User: What chemical problem does this site on the DUF2267 domain-containing protein from Salinisphaera pose for a minibinder?

Target: MQTETLTAAVHNSCPDLDAQRVAQCTLITLDALGEHLSTETGDRVASGLPDDAAGALRSGSRRADTTGESVKIGVFLDKVRTRTELPPEQADSLTYAVAITLAHMLDESRVQLLRDRLPSELDRLFRD

Starting binder: SDEFDRFLRELEERIRARMGRMDREDFVILVYRRVFRNRVQIPRMSSRREGDRRVYEYILRQGDSEGVAVLVFRRDGDRKVLEEVRVRRLN

This is the structural model for those sequences.
Amino acid sequence: MQTETLTAAVHNSCPDLDAQRVAQCTLITLDALGEHLSTETGDRVASGLPDDAAGALRSGSRRADTTGESVKIGVFLDKVRTRTELPPEQADSLTYAVAITLAHMLDESRVQLLRDRLPSELDRLFRD
Amino acid sequence: SDEFDRFLRELEERIRARMGRMDREDFVILVYRRVFRNRVQIPRMSSRREGDRRVYEYILRQGDSEGVAVLVFRRDGDRKVLEEVRVRRLN
């Protein structure tokens, strides 16, 4: 799948943001998500993503190389709000759209890996 | 359209079926998941505090059809419990 297809799917859930802004903020969100994964998990998930998305996720996981602390969804949302500099409602909408698009795009084994390896509370973004 | 009307009914039905069983974040995720699966858009979303309640409002759009979902949460200790839901067609 191409990066344009991923960001188009995210944009469809957030149509009040312009497409270039959605693309930039999607990568910011993926980088932020990666900070909550080990390098190994980040690399395995990223191998199922288009190049730019994969690079963003790897960037976060390699930088932080995190072993799972409990992280409330609200804390993660605040991180995205701060880094994207979007109004809170738009940043939150973007965050949910990114998570749901990932869950749709990744194969079942990679989605299960995210559910298993993300910190408690963040794994809720990928549960059915 | 009939498709959008069905989406609105099913959204409300799924939310009502889960009242008392899920917290606020779970309901928000449910809304976005249903929107994604049904090719519905959320052109505007807002929230406001009304005393010990927080009201979430989602404008829903599919083509020319518009609807609104209103979810009212109340604080119960550390949890936010869904107290009320209304989903309706606007046009």

Advisor: The binder must cover greasy helical surface, including target Y96, I100 and L125, while accommodating charged neighbors such as E89 and R124. It starts out using mainly its second helix and first strand. All structures and outcomes here are computed, and none has been checked by experiment.

User: Weaker or stronger: the binder with F36->L?

Advisor: Much weaker, by prediction. Binder F36, on the second helix, rests against target I100, T101 and H104. Leucine reaches only I100, and binder I29 also loses target R124. This patch seems to need a broad ring.

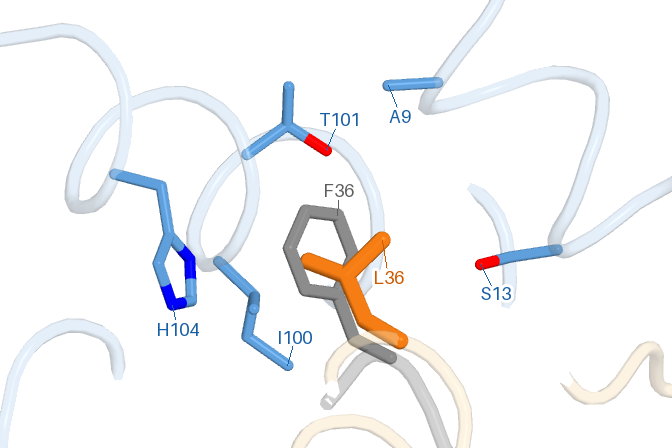
F36->L near target I100, T101 and H104, with the old side chain gray, the new one orange and target residues blue. These views use one predicted model apiece and draw its polar contacts as dashes; only those that persist from model to model count as bonds in the text.

User: Would you expect Y32->F with Q41->E to loosen the binder's hold?

Advisor: Yes, the predicted hold loosens greatly. Binder Y32 lies against target Y96 and hydrogen-bonds to S93, while the strand residue Q41 hydrogen-bonds to target N12. Losing the hydroxyl or gaining a charge could be responsible, but the variant has no reliable pose to inspect.

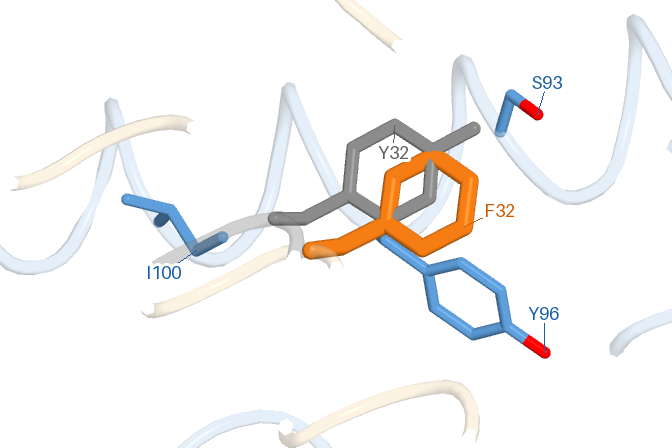
Y32->F beside target S93, Y96 and I100.

User: True or false: the variant with I29->K, Y32->F, I42->R and S47->H binds less tightly than the starting design.

Advisor: True, far less tightly in the prediction, and its placement is uncertain. Binder I29 normally nestles against target Y96, R124 and L125, plausibly a poor home for lysine's charge. The Y32 hydroxyl also goes and two peripheral strand residues change, so the blame cannot be assigned.

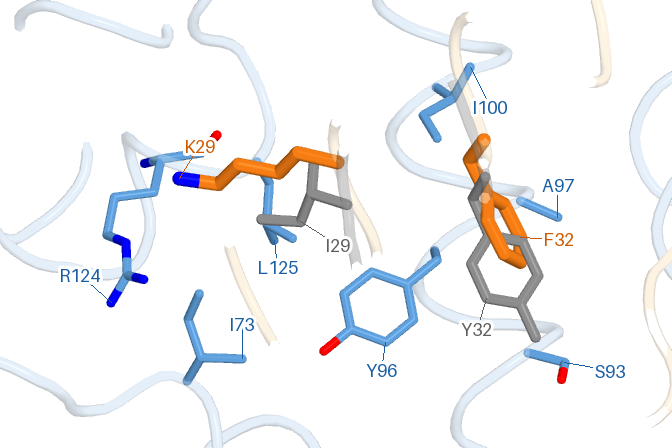
I29->K and Y32->F laid onto the earlier pose, near target S93, Y96, R124 and L125.

User: Would you keep or drop V28->L, I29->T, Q41->L and P43->A?

Advisor: Drop them; predicted binding suffers badly, and no convincing pose emerges. Binder V28 and I29 both cover target Y96, and threonine offers less nonpolar surface. Leucine at 41 also cannot hydrogen-bond to target N12. Either could contribute.

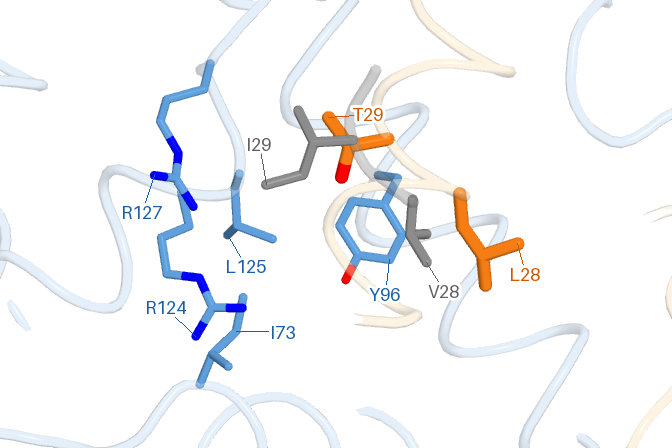
I29->T and V28->L near target Y96, R124 and L125.

User: Do D23->A, D26->E, Y32->L and R33->N tend to improve or spoil binding?

Advisor: They are predicted to spoil it severely. The binder docks differently, without the salt bridges from D23 and D26 to target R124. Binder L32 leaves target S93 and Y96 for T5 and M105, while N33 bonds to target T5 where arginine held the R127 backbone. Changing several anchors together probably dislodges the helix.

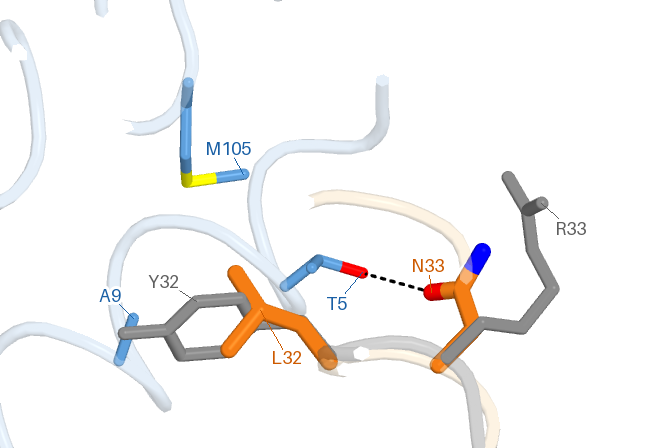
Y32->L and R33->N near target T5, A9 and M105, with the old binder laid onto the new pose.

User: Is the binder weaker or stronger with I29->F alone?

Advisor: The prediction is much weaker. The ring keeps target Y96 and L125 and reaches I100, but gives up R124. Hydrophobicity alone is evidently insufficient; isoleucine's compact shape may fit better.

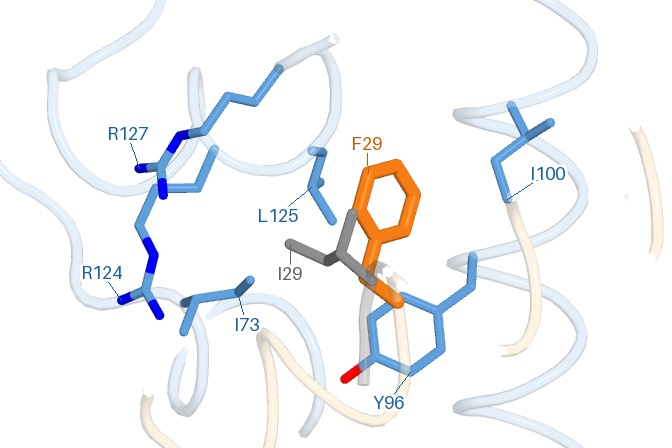
I29->F among target Y96, I100, R124 and L125.

User: Should R24->M with S46->T loosen the hold?

Advisor: No, the modelled hold tightens, making this the current lead. Binder position 24 has no lasting target contact either way, and position 46 still only grazes target E89. The contacts don't explain the gain, though threonine generally suits a strand.

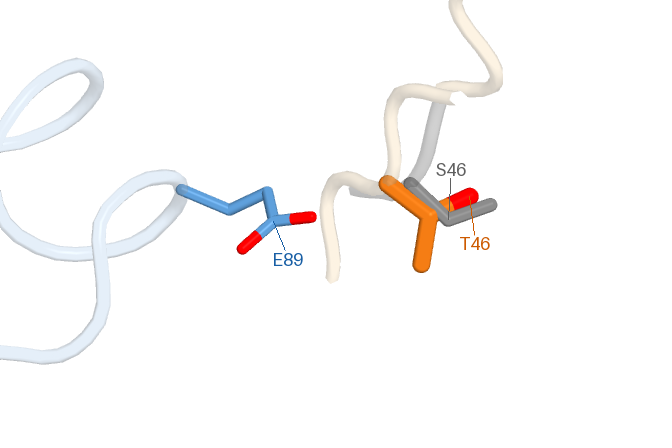
S46->T beside target E89.

User: True or false: adding D26->Y makes it bind less tightly than the current lead.

Advisor: True, with a large predicted loss and no trustworthy pose. Binder D26, on the second helix, forms a salt bridge with target R124. Bulky, neutral tyrosine cannot reproduce it, suggesting that this charge pair helps seat the helix.

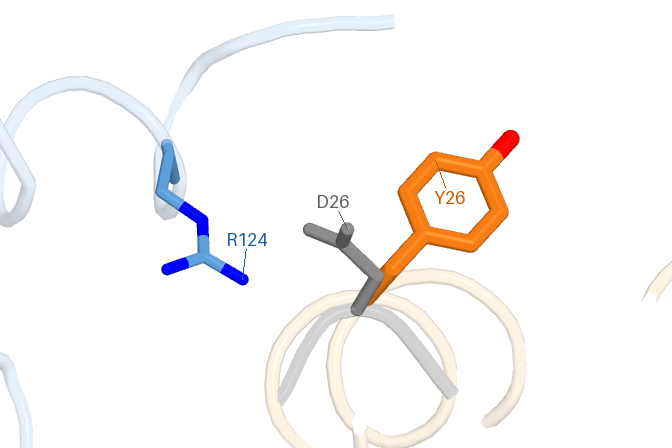
D26->Y laid onto the earlier pose, beside target R124.

User: Keep or drop D23->G?

Advisor: Drop it; computed binding falls sharply. Binder D23, in the loop before that helix, also pairs with target R124. Glycine makes no sustained contact and may leave the loop floppier.

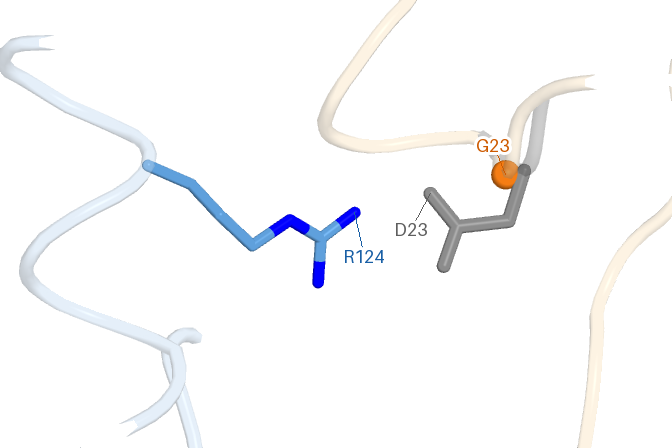
D23->G near target R124.

User: Does D23->E improve binding or spoil it?

Advisor: It spoils predicted binding badly. Glutamate keeps the charge but merely brushes target R124. In this lead, the extra methylene seems to misplace the carboxylate.

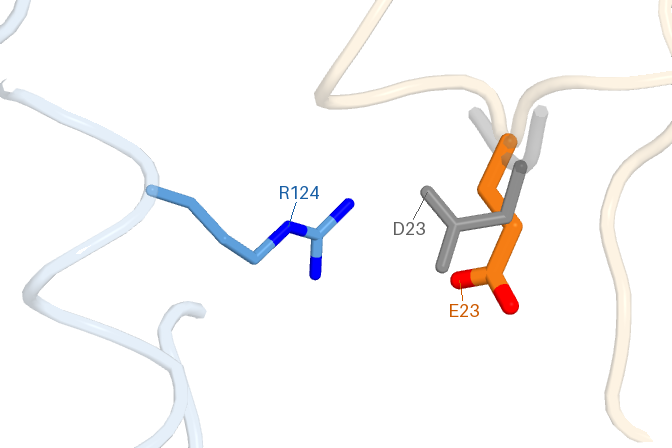
D23->E near target R124.

User: Weaker or stronger with M45->Y?

Advisor: Weaker, as modelled. Binder M45, on the first strand, lies against target E89. Tyrosine keeps that contact and adds a hydrogen bond to target D92, but binder R33 stops resting on target D128. A new hydrogen bond need not bring a net gain.

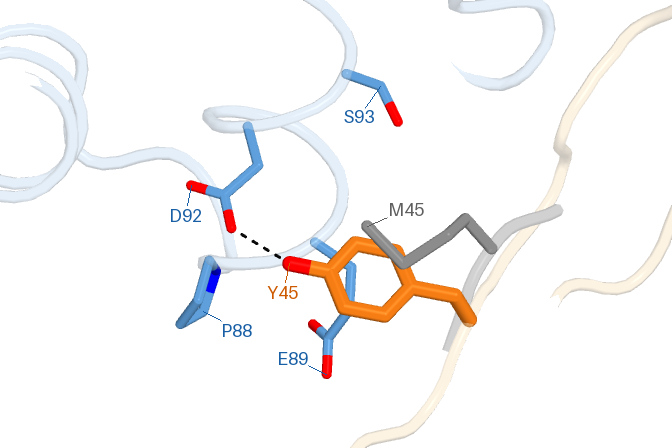
M45->Y beside target E89, D92 and S93.

User: Would you expect V28->I, F36->Y, P43->V and T46->S to loosen the hold?

Advisor: Yes, it is predicted to loosen. Binder I28 and Y36 keep their predecessors' partners, and I42 gains a backbone hydrogen bond with target N12. However, binder S46 drifts from target E89 and Q41 loses target P15. The strand may sit less well, but no single cause is isolated.

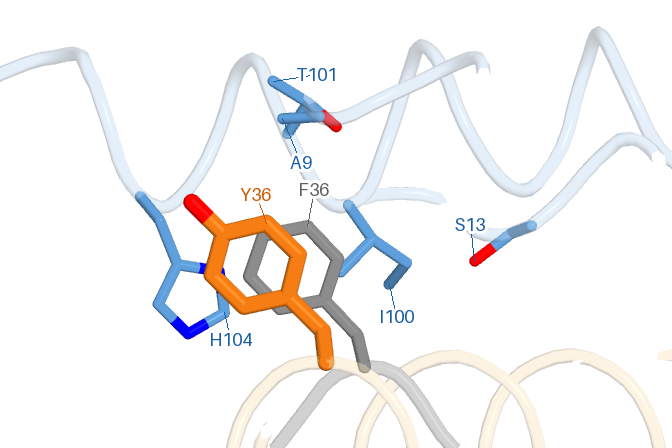
F36->Y near target I100, T101 and H104.

User: True or false: V28->I alone binds less tightly than the current lead.

Advisor: False; it is predicted to bind more tightly and becomes the current lead. Both side chains rest on target Y96, and isoleucine's extra carbon probably covers the ring better. A helpful replacement was thus hidden in the previous combination.

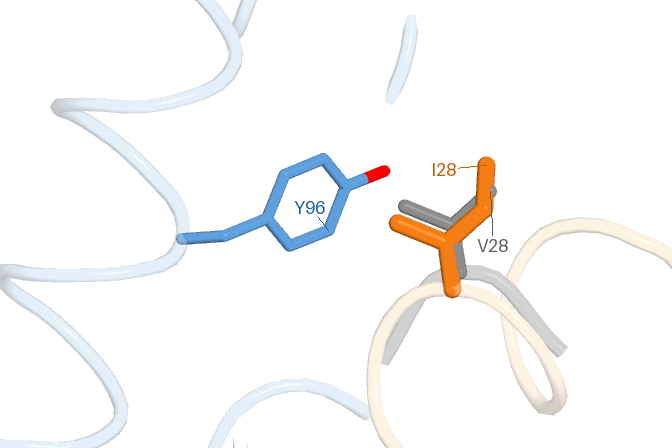
V28->I against target Y96.

User: Would you keep or drop D23->E, F36->Y, P43->L and Y58->F?

Advisor: Keep them; predicted binding improves, and this is now the current lead. Binder Y36 covers the same patch as phenylalanine, L43 skims target P15, and F58 stays clear of the target. Binder E23 hardly reaches target R124, but E25 now forms a salt bridge there, perhaps explaining why D23->E is tolerated this time. Binder R37 gains a hydrogen bond to target H104, while I29 loses target R124 and Q41 its bond to target N12. The credit belongs to the set.

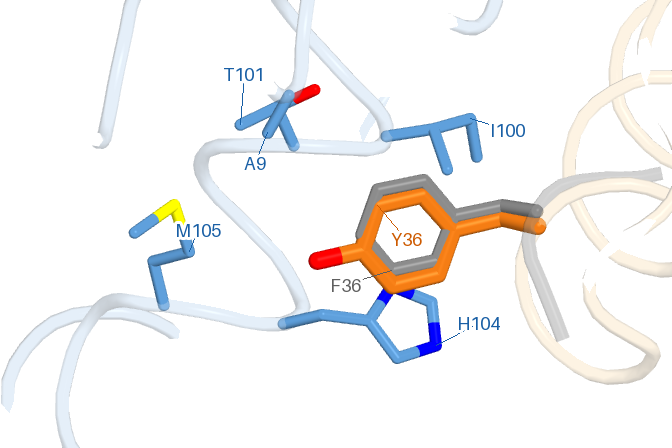
F36->Y near target I100, T101, H104 and M105.

User: Do Y36->F, I42->V, T46->S and S47->V improve or spoil binding?

Advisor: They seem to do neither in the prediction, so the current lead stays. Either ring at binder position 36 covers target I100, T101 and H104, suggesting the hydroxyl is optional. Binder V47 keeps serine's hydrogen bond to target E89, which uses the binder's backbone. Contacts at binder positions 41 and 46 thin out.

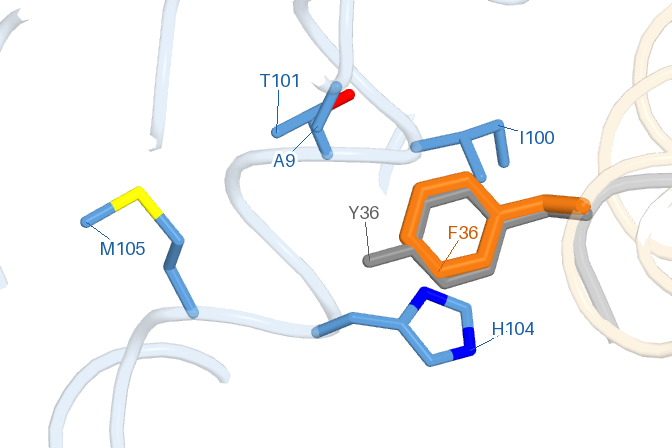
Y36->F near target I100, T101 and H104.

User: Weaker or stronger with I29->Y and R37->H?

Advisor: Far weaker, by prediction. Binder Y29 adds target A99, I100 and a hydrogen bond to the L125 backbone, yet binder Y36 loses target T101. Binder H37 keeps target H104 but lacks arginine's salt bridge to D128. A poorly fitting ring at 29 would agree with the phenylalanine result, though the lost charge may also matter.

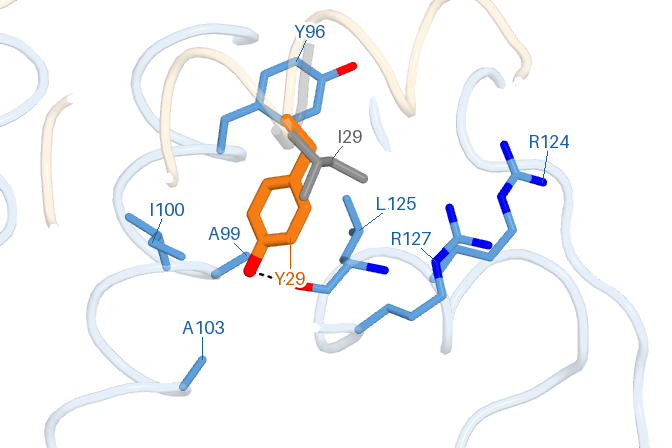
I29->Y among target Y96, A99, I100 and L125.

User: Would I28->L, Y32->L, Q41->W and T46->K loosen the hold?

Advisor: Yes, the predicted loss is large, and the pose is unresolved. The replacements alter two binder residues covering target Y96, remove the hydrogen bond to target S93, and put bigger side chains where the strand meets target N12 and E89. Their effects cannot be separated.

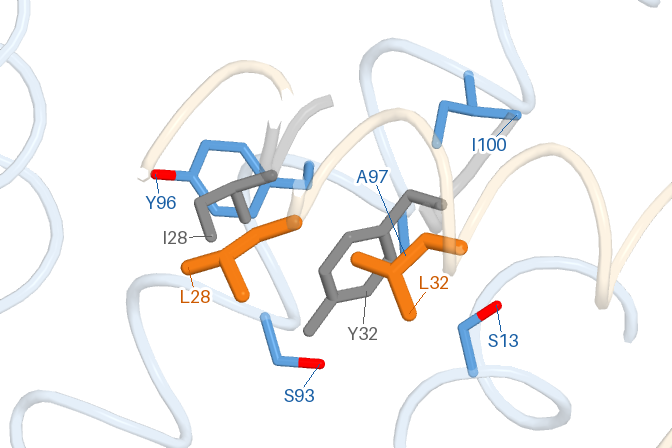
Y32->L and I28->L near target S13, S93 and Y96.

User: Which design comes out best, and what does this target want?

Advisor: The best carries D23->E, R24->M, V28->I, F36->Y, P43->L, S46->T and Y58->F. It is predicted to bind far better than the start, with a confidently modelled interface.

Final binder: SDEFDRFLRELEERIRARMGRMEMEDFIILVYRRVYRNRVQILRMTSRREGDRRVYEFILRQGDSEGVAVLVFRRDGDRKVLEEVRVRRLN

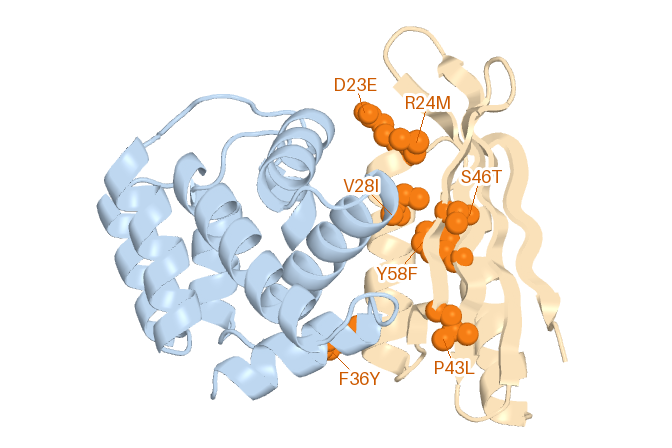
The final complex, with the target pale blue, the binder pale orange and side chains that differ from the start as orange spheres.

The predictions favor a second helix with isoleucines at binder positions 28 and 29 against target Y96, and phenylalanine or tyrosine at 36 across target I100, T101 and H104. They also favor binder Y32, bonded to target S93: every variant replacing it fares badly, though it never changes alone.

Around that core, the favored design pairs binder E25 and D26 with target R124, and binder R33 and R37 with target D128. Along the strand, binder Q41 meets target N12 and P15, while M45, T46 and the backbone of 47 meet target E89.

The predictions argue against rings at binder position 29, leucine at 36, and tyrosine at 26 or 45. They also disfavor giving up the salt bridge from binder D23 unless another acid takes over at target R124.